# A minibinder for a Priestia DUF5776 domain protein

The target is a DUF5776 domain-containing protein from Priestia.

Target sequence: MGTVKVLVDDLLYYNKKDWNAKVGKAKKDNVLTVVSKIKVKSAYIYELISGMYITAATKFLKFTSK

Starting binder sequence: MSEDDREIAEEALNNPKAAMQFVQVVEERAKAIKSGSGSSPQDKKDLREMLRFLDKVIKKWGKKFPSLGKAMKEEYKEAKAAANQ

Backbone model:
């Protein structure tokens, strides 16, 4: 689907689609491969090729389609 | 604001992952108001309610996550401008 470039330090990602998921951190300028975009309630998340999830907020990520 | 939006806003005070998603909710409402596609008085009232939550979220998490806090403050300013146009 495309890639995202992380725009902020310590951006959180998680291993499930819910708020109680275990967290990891990405660093500014990391480039992550996205396989899908998923709607969760009023917001969207990206599913990463690693199987992790991250916010789709454009204040935090720059998306580039393939 | 909708029940879904309120759920995310309330959870954002307890969970930094929800706080990141709440920023997206605010982003989308402000964008809709700026574009004119959702700029009713009720839409602006909803955004002002969201900004009251966002202010609390920034205070809760901004020191622990300074880079994210800066991005949240930028969104707050942009969204406040949209609500007042």
């Amino acid at each position: 689907m495309g890639t995202v470039k992380v725009l902020v330090d310590d951006l959180l990602y998680y291993n499930k689609k819910d708020w109680n998921a275990k967290v990891g951190k990405a660093k500014k300028d990391n480039v992550l491969t996205v396989v899908s975009k998923i709607k969760v309630k009023s917001a969207y998340i990206y599913e990463l090729i690693s199987g992790m999830y991250i916010t789709a907020a454009t204040k935090f990520l720059k998306f580039t389609s393939k | 604001m909708s029940e879904d939006d309120r759920e995310i806003a309330e959870e954002a005070l307890n969970n930094p992952k929800a706080a990141m998603q709440f920023v997206q909710v605010v982003e989308e409402r402000a964008k809709a108001i700026k574009s004119g596609s959702g700029s009713s008085p009720q839409d602006k009232k909803d955004l002002r309610e969201m900004l009251r939550f966002l202010d609390k979220v920034i205070k809760k998490w901004g020191k622990k996550f300074p880079s994210l806090g800066k991005a949240m403050k930028e969104e707050y300013k942009e969204a406040k401008a949209a609500a007042n146009q």

Every structure here is a model's prediction, and every change in binding is a computed score on such a structure, not a measurement.

## Round 1

The edits are E7->A, K17->A and M20->Q, at one position in the binder's helix 1 and two in helix 2. Together they score far above the starting design, so all three carry forward. E7 gives up a salt bridge with target K41, and A7 touches nothing steadily. K17 lies along target L12, Y14, W19 and V23 and bonds to the backbone of W19 and A21; A17 keeps only L12 and W19. At 20, Q still covers target L11, L12, T55 and F60, as M did, and adds hydrogen bonds: its side chain to the backbone of L12, its own backbone to T55. A plausible reason is that Q20 suits a surface both greasy and polar, but the three edits are not separated.

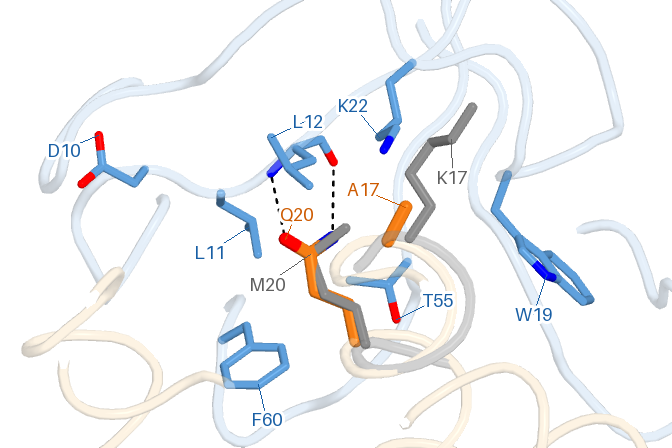
Close-up of M20->Q and K17->A, with the old side chains gray, the new ones orange and target residues D10, L11, L12, W19, K22, T55 and F60 blue. Here and below, any dashes link polar atoms that lie close in one sampled model; the text follows the consensus of the predictions, so the two can differ.

## Round 2

The edit is S67->T, at the start of the binder's helix 4. It scores far below the best design so far, which stands. S67 sits against target V8 and D9, and its side chain hydrogen-bonds to the backbone of D9. T67 keeps only V8. Threonine also has a hydroxyl, so the likely trouble is its extra bulk in a tight spot.

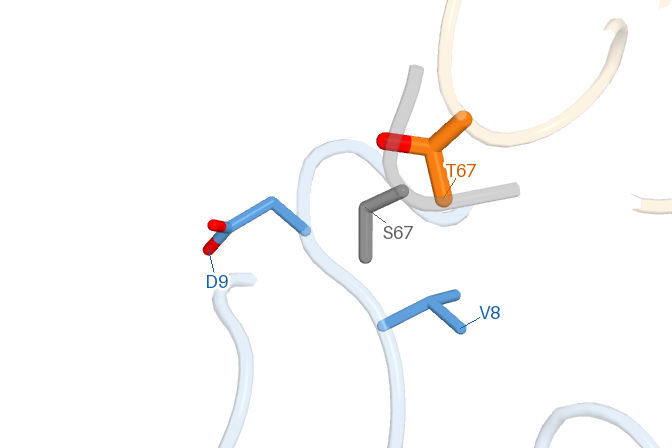
Close-up of S67->T beside target residues V8 and D9.

## Round 3

Two helix 2 edits come together: Q20->M and E27->H. The pair scores far below the best design so far, and neither is kept. The binder now settles in a different pose. M20 leaves its old neighbors for target Y14 and I45, while H27 swaps its bonds around target T58 and K59 for contact with D10. Losing the polar group at 20 may loosen the original placement, though E27->H could be equally responsible.

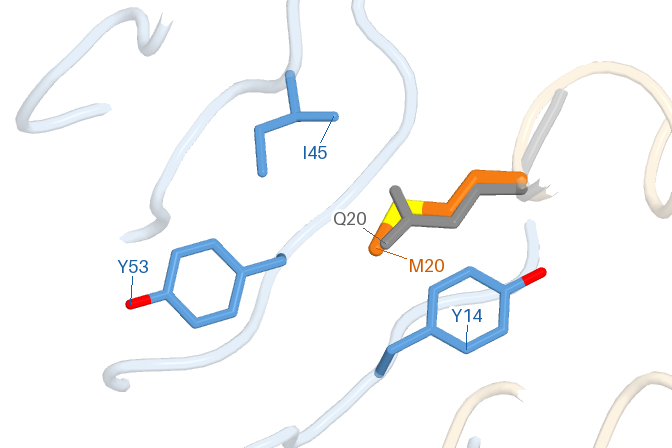
Close-up of Q20->M, with the old binder laid onto the new pose and target residues Y14, I45 and Y53 drawn.

## Round 4

Three helix 2 edits are tried: Q21->L, Q24->F and E27->S. The set probably scores below the best design so far, with some doubt, and is dropped. Q21 hydrogen-bonds to target Y14 and T55 and to the backbone of Y44; L21 replaces this with greasy contact to W19, A43, I45 and T55. F24 touches the same four target residues as Q24 (A43, Y44, A56, A57) but loses the bond to the backbone of Y44. S27 reaches nothing steadily. The common thread may be lost polarity: three side chains give up hydrogen bonds.

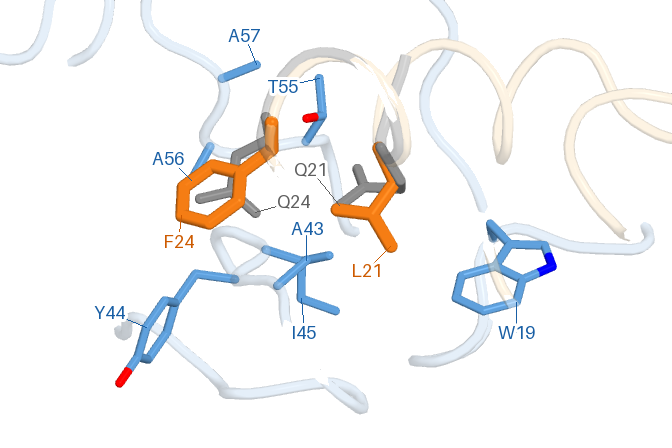
Close-up of Q21->L and Q24->F, with target residues W19, A43, Y44, I45, T55, A56 and A57.

## Round 5

The edits are N15->S, in the loop before helix 2, and A17->Y, just inside that helix. This pair scores far below the best design so far, which is unchanged. S15 trades a hydrogen bond with target N20 for one to the backbone of W19. Y17 spreads over target Y14, W19 and V23 but no longer meets L12, and nearby Q20 loses L11. Tyrosine's size may be what disturbs this corner, although the pairing leaves that unproven.

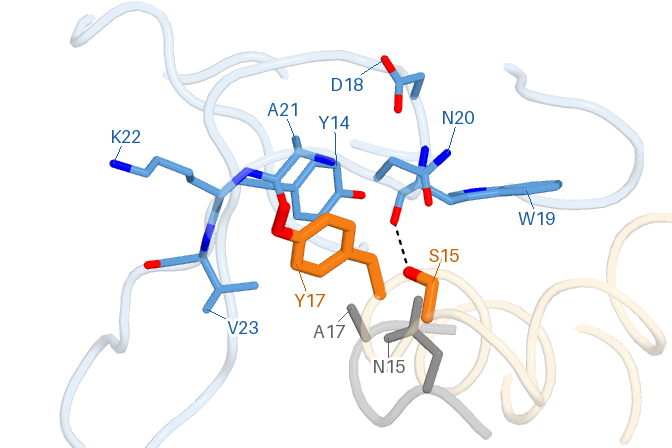
Close-up of A17->Y and N15->S, with target residues Y14, D18, W19, N20, A21, K22 and V23.

## Round 6

E27->Q in helix 2 is joined by E75->R in helix 4. The result scores far below the best design so far, and the model no longer places the binder with confidence, so no new contacts can be assigned. Before the edits, E27 bonds to target T58 and to the backbone of T58 and K59, and E75 forms a salt bridge with K59. R75 would set positive charge beside positive charge, a likely but unisolated cause.

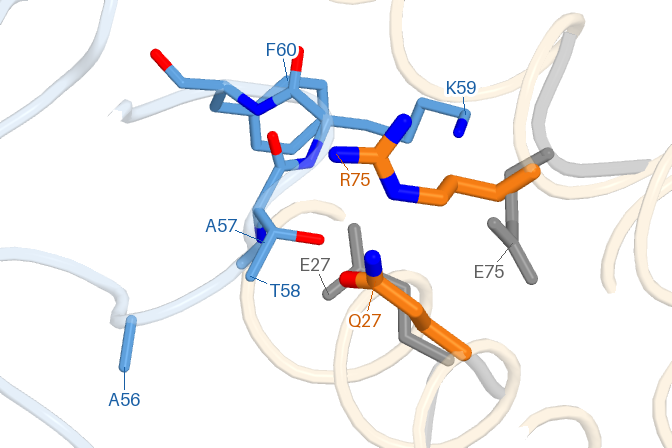
Close-up of E27->Q and E75->R, with the variant laid onto the earlier design's pose and target residues A56, A57, T58, K59 and F60.

## Round 7

The edits are A17->T and Q20->M in helix 2, and M72->F in helix 4. They score far below the best design so far, again without a trustworthy placement. In the standing design, A17 rests on target L12 and W19, Q20 combines greasy contact with hydrogen bonds to L12 and T55, and M72 touches F60. M at 20 cannot supply the side-chain hydrogen bond that Q makes, which may contribute; the other two edits remain possible causes.

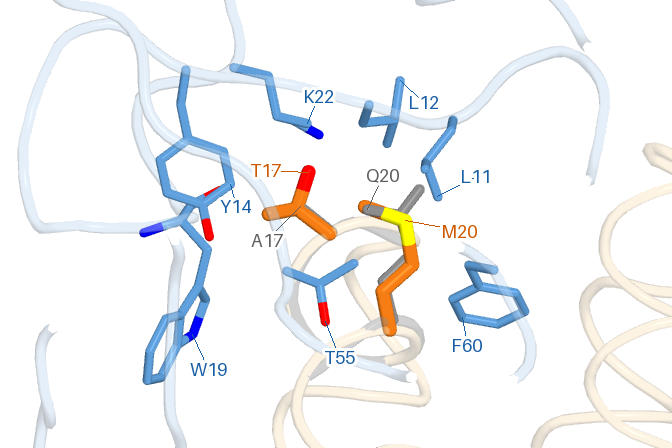
Close-up of Q20->M and A17->T, with the variant laid onto the earlier design's pose and target residues L11, L12, Y14, W19, K22, T55 and F60.

## Round 8

I8->T in helix 1 is combined with E27->Q in helix 2. The score falls far below the best design so far, and both edits are left behind. I8 lies against target W19; T8 has only faint contact with K41 and S42. Q27 keeps its bond to T58 but loses those to the backbone of T58 and K59. The smaller, more polar T8 probably gives W19 less greasy cover, yet Q27 may matter as much.

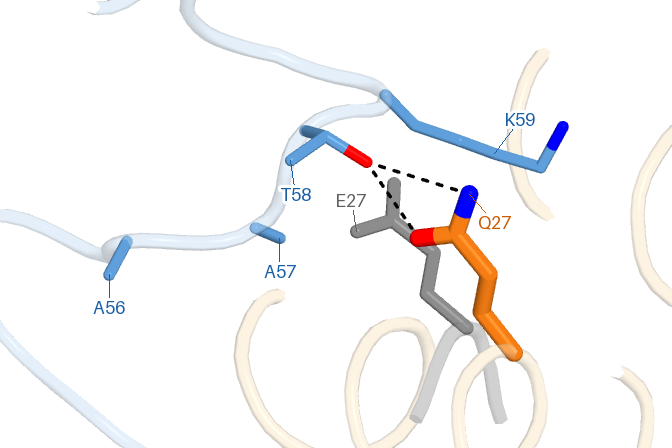
Close-up of E27->Q, with target residues A56, A57, T58 and K59.

## Round 9

Q21->L and E27->I, both in helix 2, come with A71->F in helix 4. The trio scores far below the best design so far and loses a reliable pose. Q21 and E27 are both hydrogen-bonding positions, while A71 is a small residue against target F60. Two greasy side chains cannot replace those polar bonds, and F71 is much bulkier than alanine; either may explain the fall.

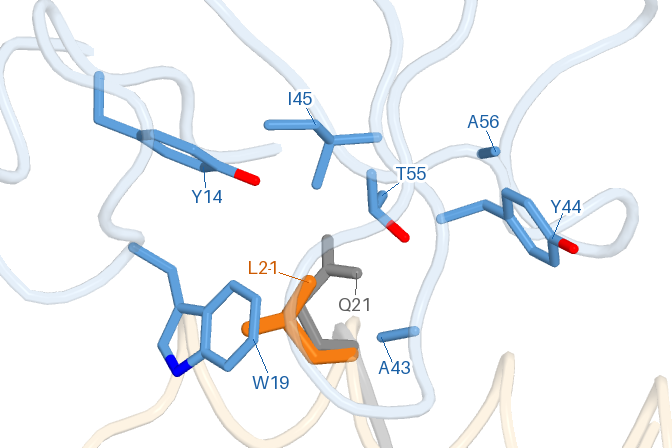
Close-up of Q21->L, with the variant laid onto the earlier design's pose and target residues Y14, W19, A43, Y44, I45, T55 and A56.

## Round 10

The edits are P16->E, at the start of helix 2, and E75->H in helix 4. They score far below the best design so far, and the new placement cannot be trusted. P16 covers target L12, and E75 pairs with K59. A charged E16 is a poor match for greasy L12, and H75 gives up a negative charge that suits lysine. Both are reasonable suspects, and the round does not choose between them.

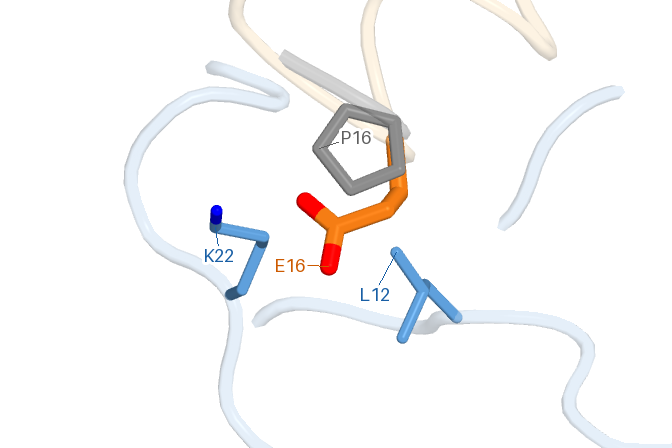
Close-up of P16->E, with the variant laid onto the earlier design's pose and target residues L12 and K22.

## Round 11

I8->F in helix 1 is paired with E27->Q in helix 2. The pair scores far below the best design so far, which remains in place. F8 touches more than I8 did, adding target K41, S42 and A43 to W19. Q27 again keeps T58 and loses the backbone bonds to T58 and K59. Extra contact at 8 evidently doesn't rescue the design; the loss at 27 may be part of the reason.

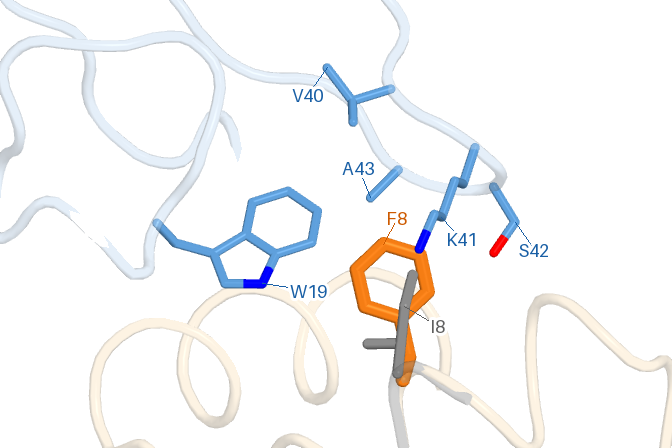
Close-up of I8->F, with target residues W19, V40, K41, S42 and A43.

## Round 12

Q21->A and Q24->N shorten two neighboring side chains in helix 2. Together they score far above the best design so far, and both carry forward. A21 keeps target W19 but loses the hydrogen bonds to Y14, T55 and the backbone of Y44. N24 retains its bond to the backbone of Y44 and still touches Y44 and A57. Since direct contacts shrink, they don't explain the gain; smaller side chains may simply relieve crowding here.

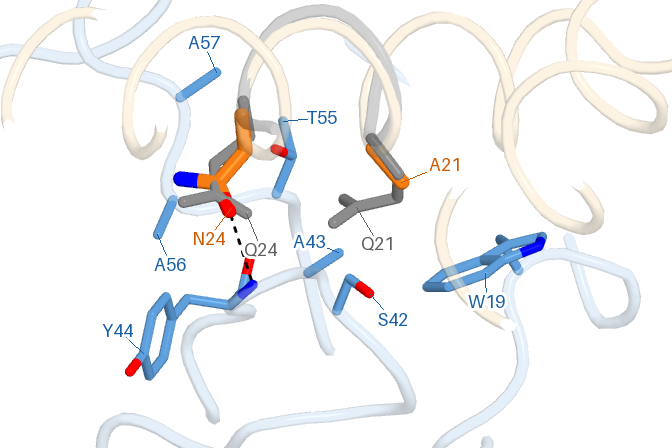
Close-up of Q24->N and Q21->A, with target residues W19, S42, A43, Y44, T55, A56 and A57.

## Round 13

The edit is G38->S, in a binder loop. It scores above the best design so far and carries forward. Neither G38 nor S38 has steady contact with the target, so the contacts offer no explanation. Serine is usually less flexible than glycine, and a steadier loop is one possibility.

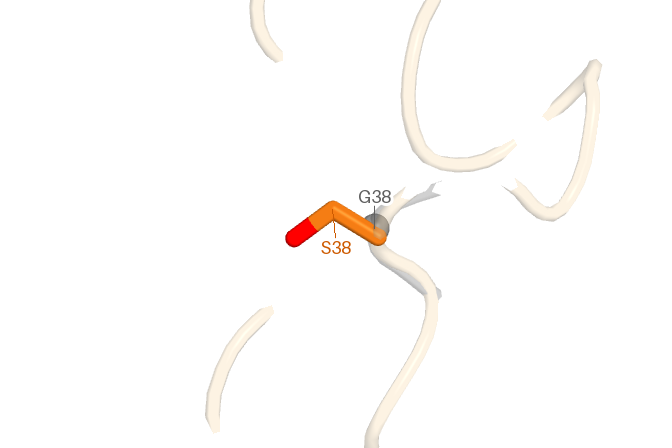
Close-up of G38->S, with no target residue close enough to be drawn.

## Round 14

D5->P is made alone, near the start of helix 1. It scores about level with the best design so far and isn't adopted. D5 hydrogen-bonds to target S42, whereas P5 barely reaches it. Neighboring D4 picks up bonds to S42 and its backbone, which may offset the loss.

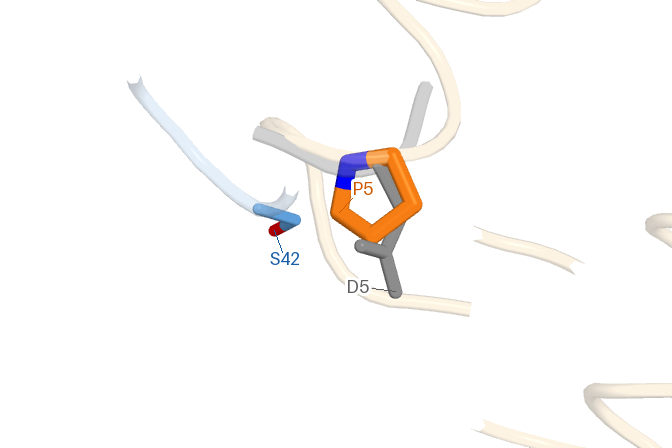
Close-up of D5->P beside target residue S42.

## Round 15

The edits are E27->D in helix 2 and L68->V in helix 4. Their score is nearly the same as that of the best design so far, which is retained. D27 keeps a bond to target T58 but not those to the backbone of T58 and K59. V68 holds V8 and F60 and lets go of D10. Both swaps preserve chemical character, charge at 27 and greasiness at 68, which may be why little changes.

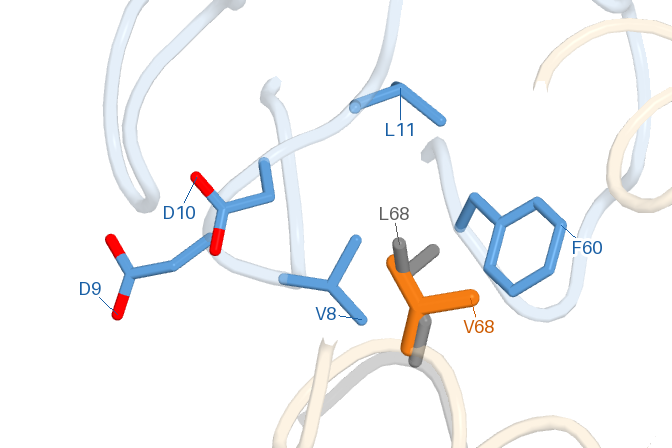
Close-up of L68->V, with target residues V8, D9, D10, L11 and F60.

## Round 16

E11->R in helix 1 accompanies A21->I in helix 2. The pair scores below the best design so far, so neither stays. E11 hydrogen-bonds to target W19 and N20; R11 only rests on W19. I21 adds Y14 and T55 to the W19 contact made by A21. The lost bonds at 11 or the added bulk at 21 could be to blame.

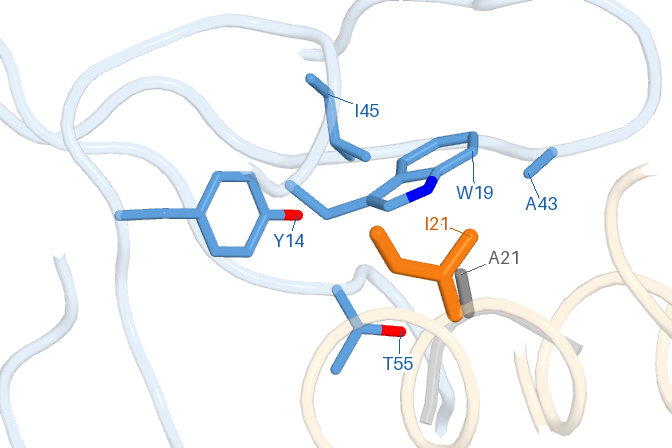
Close-up of A21->I, with target residues Y14, W19, A43, I45 and T55.

## Round 17

Three edits are combined: E11->N in helix 1, with A17->S and V25->I in helix 2. They score far below the best design so far and are discarded. N11 keeps target N20 but loses its bond to W19. S17 gains a bond to the backbone of W19 while losing L12, and I25 touches S42 and A43 just as V25 did. One possibility is that polar S17 suits greasy L12 less well, but no edit is isolated.

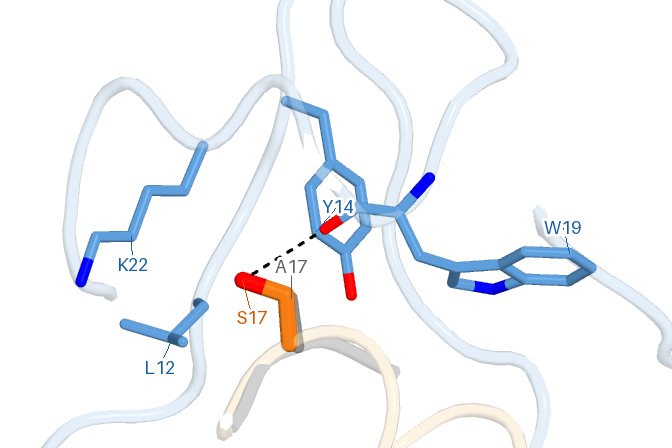
Close-up of A17->S, with target residues L12, Y14, W19 and K22.

## Round 18

The edit is A71->R, alone in helix 4. It scores far below the best design so far, and the binder loses its confident placement. A71 is a small residue against target K59 and F60. Arginine brings both bulk and a positive charge close to lysine, a likely reason for the drop.

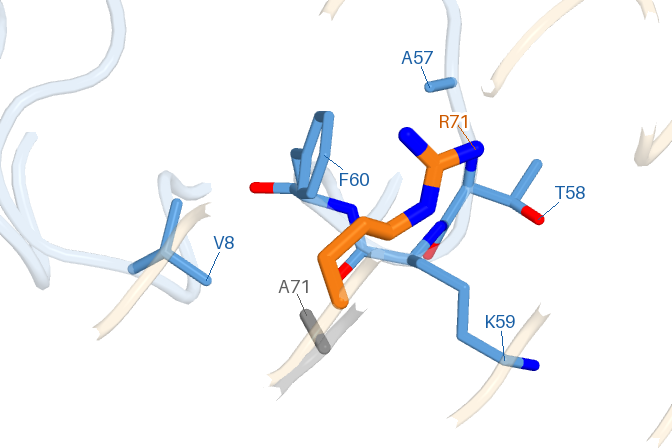
Close-up of A71->R, with the variant laid onto the earlier design's pose and target residues V8, A57, T58, K59 and F60.

## The final design

The overall best is the design from round 13, carrying E7->A, K17->A, M20->Q, Q21->A, Q24->N and G38->S. It scores far above the start.

Final binder sequence: MSEDDRAIAEEALNNPAAAQAFVNVVEERAKAIKSGSSSSPQDKKDLREMLRFLDKVIKKWGKKFPSLGKAMKEEYKEAKAAANQ

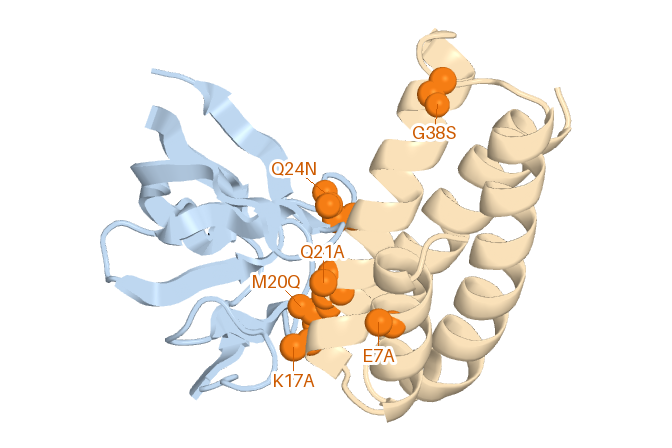
The whole final complex, with the target pale blue, the binder pale orange and the side chains that differ from the start as orange spheres.

## What this target wants from a binder

The predictions favor a helix 2 that is small where it meets target W19 and polar where it meets exposed backbone. Alanine serves at 17 and 21; larger or more polar replacements at 17, and greasy L or I at 21, appear only in losing combinations. Position 20 favors Q, which covers L11, L12, T55 and F60 while hydrogen bonding, and position 24 does well with N, which holds the backbone of Y44. At 27, an acid looks safest beside T58 and K59: D roughly holds level, while every set with H, S, Q or I falls, though always with other edits present.

On helix 4, the clearest single-edit lessons are to keep S67 near V8 and D9 and to avoid arginine at 71, close to K59. Negative charge at 75 suits K59, and greasy L or V at 68 suits V8 and F60. On helix 1, I8 and E11 are sensible to keep around W19, with less certainty because their replacements were never tested alone. D5 tolerates change, and S38 is predicted to help without touching the target, a reminder that contacts don't tell the whole story.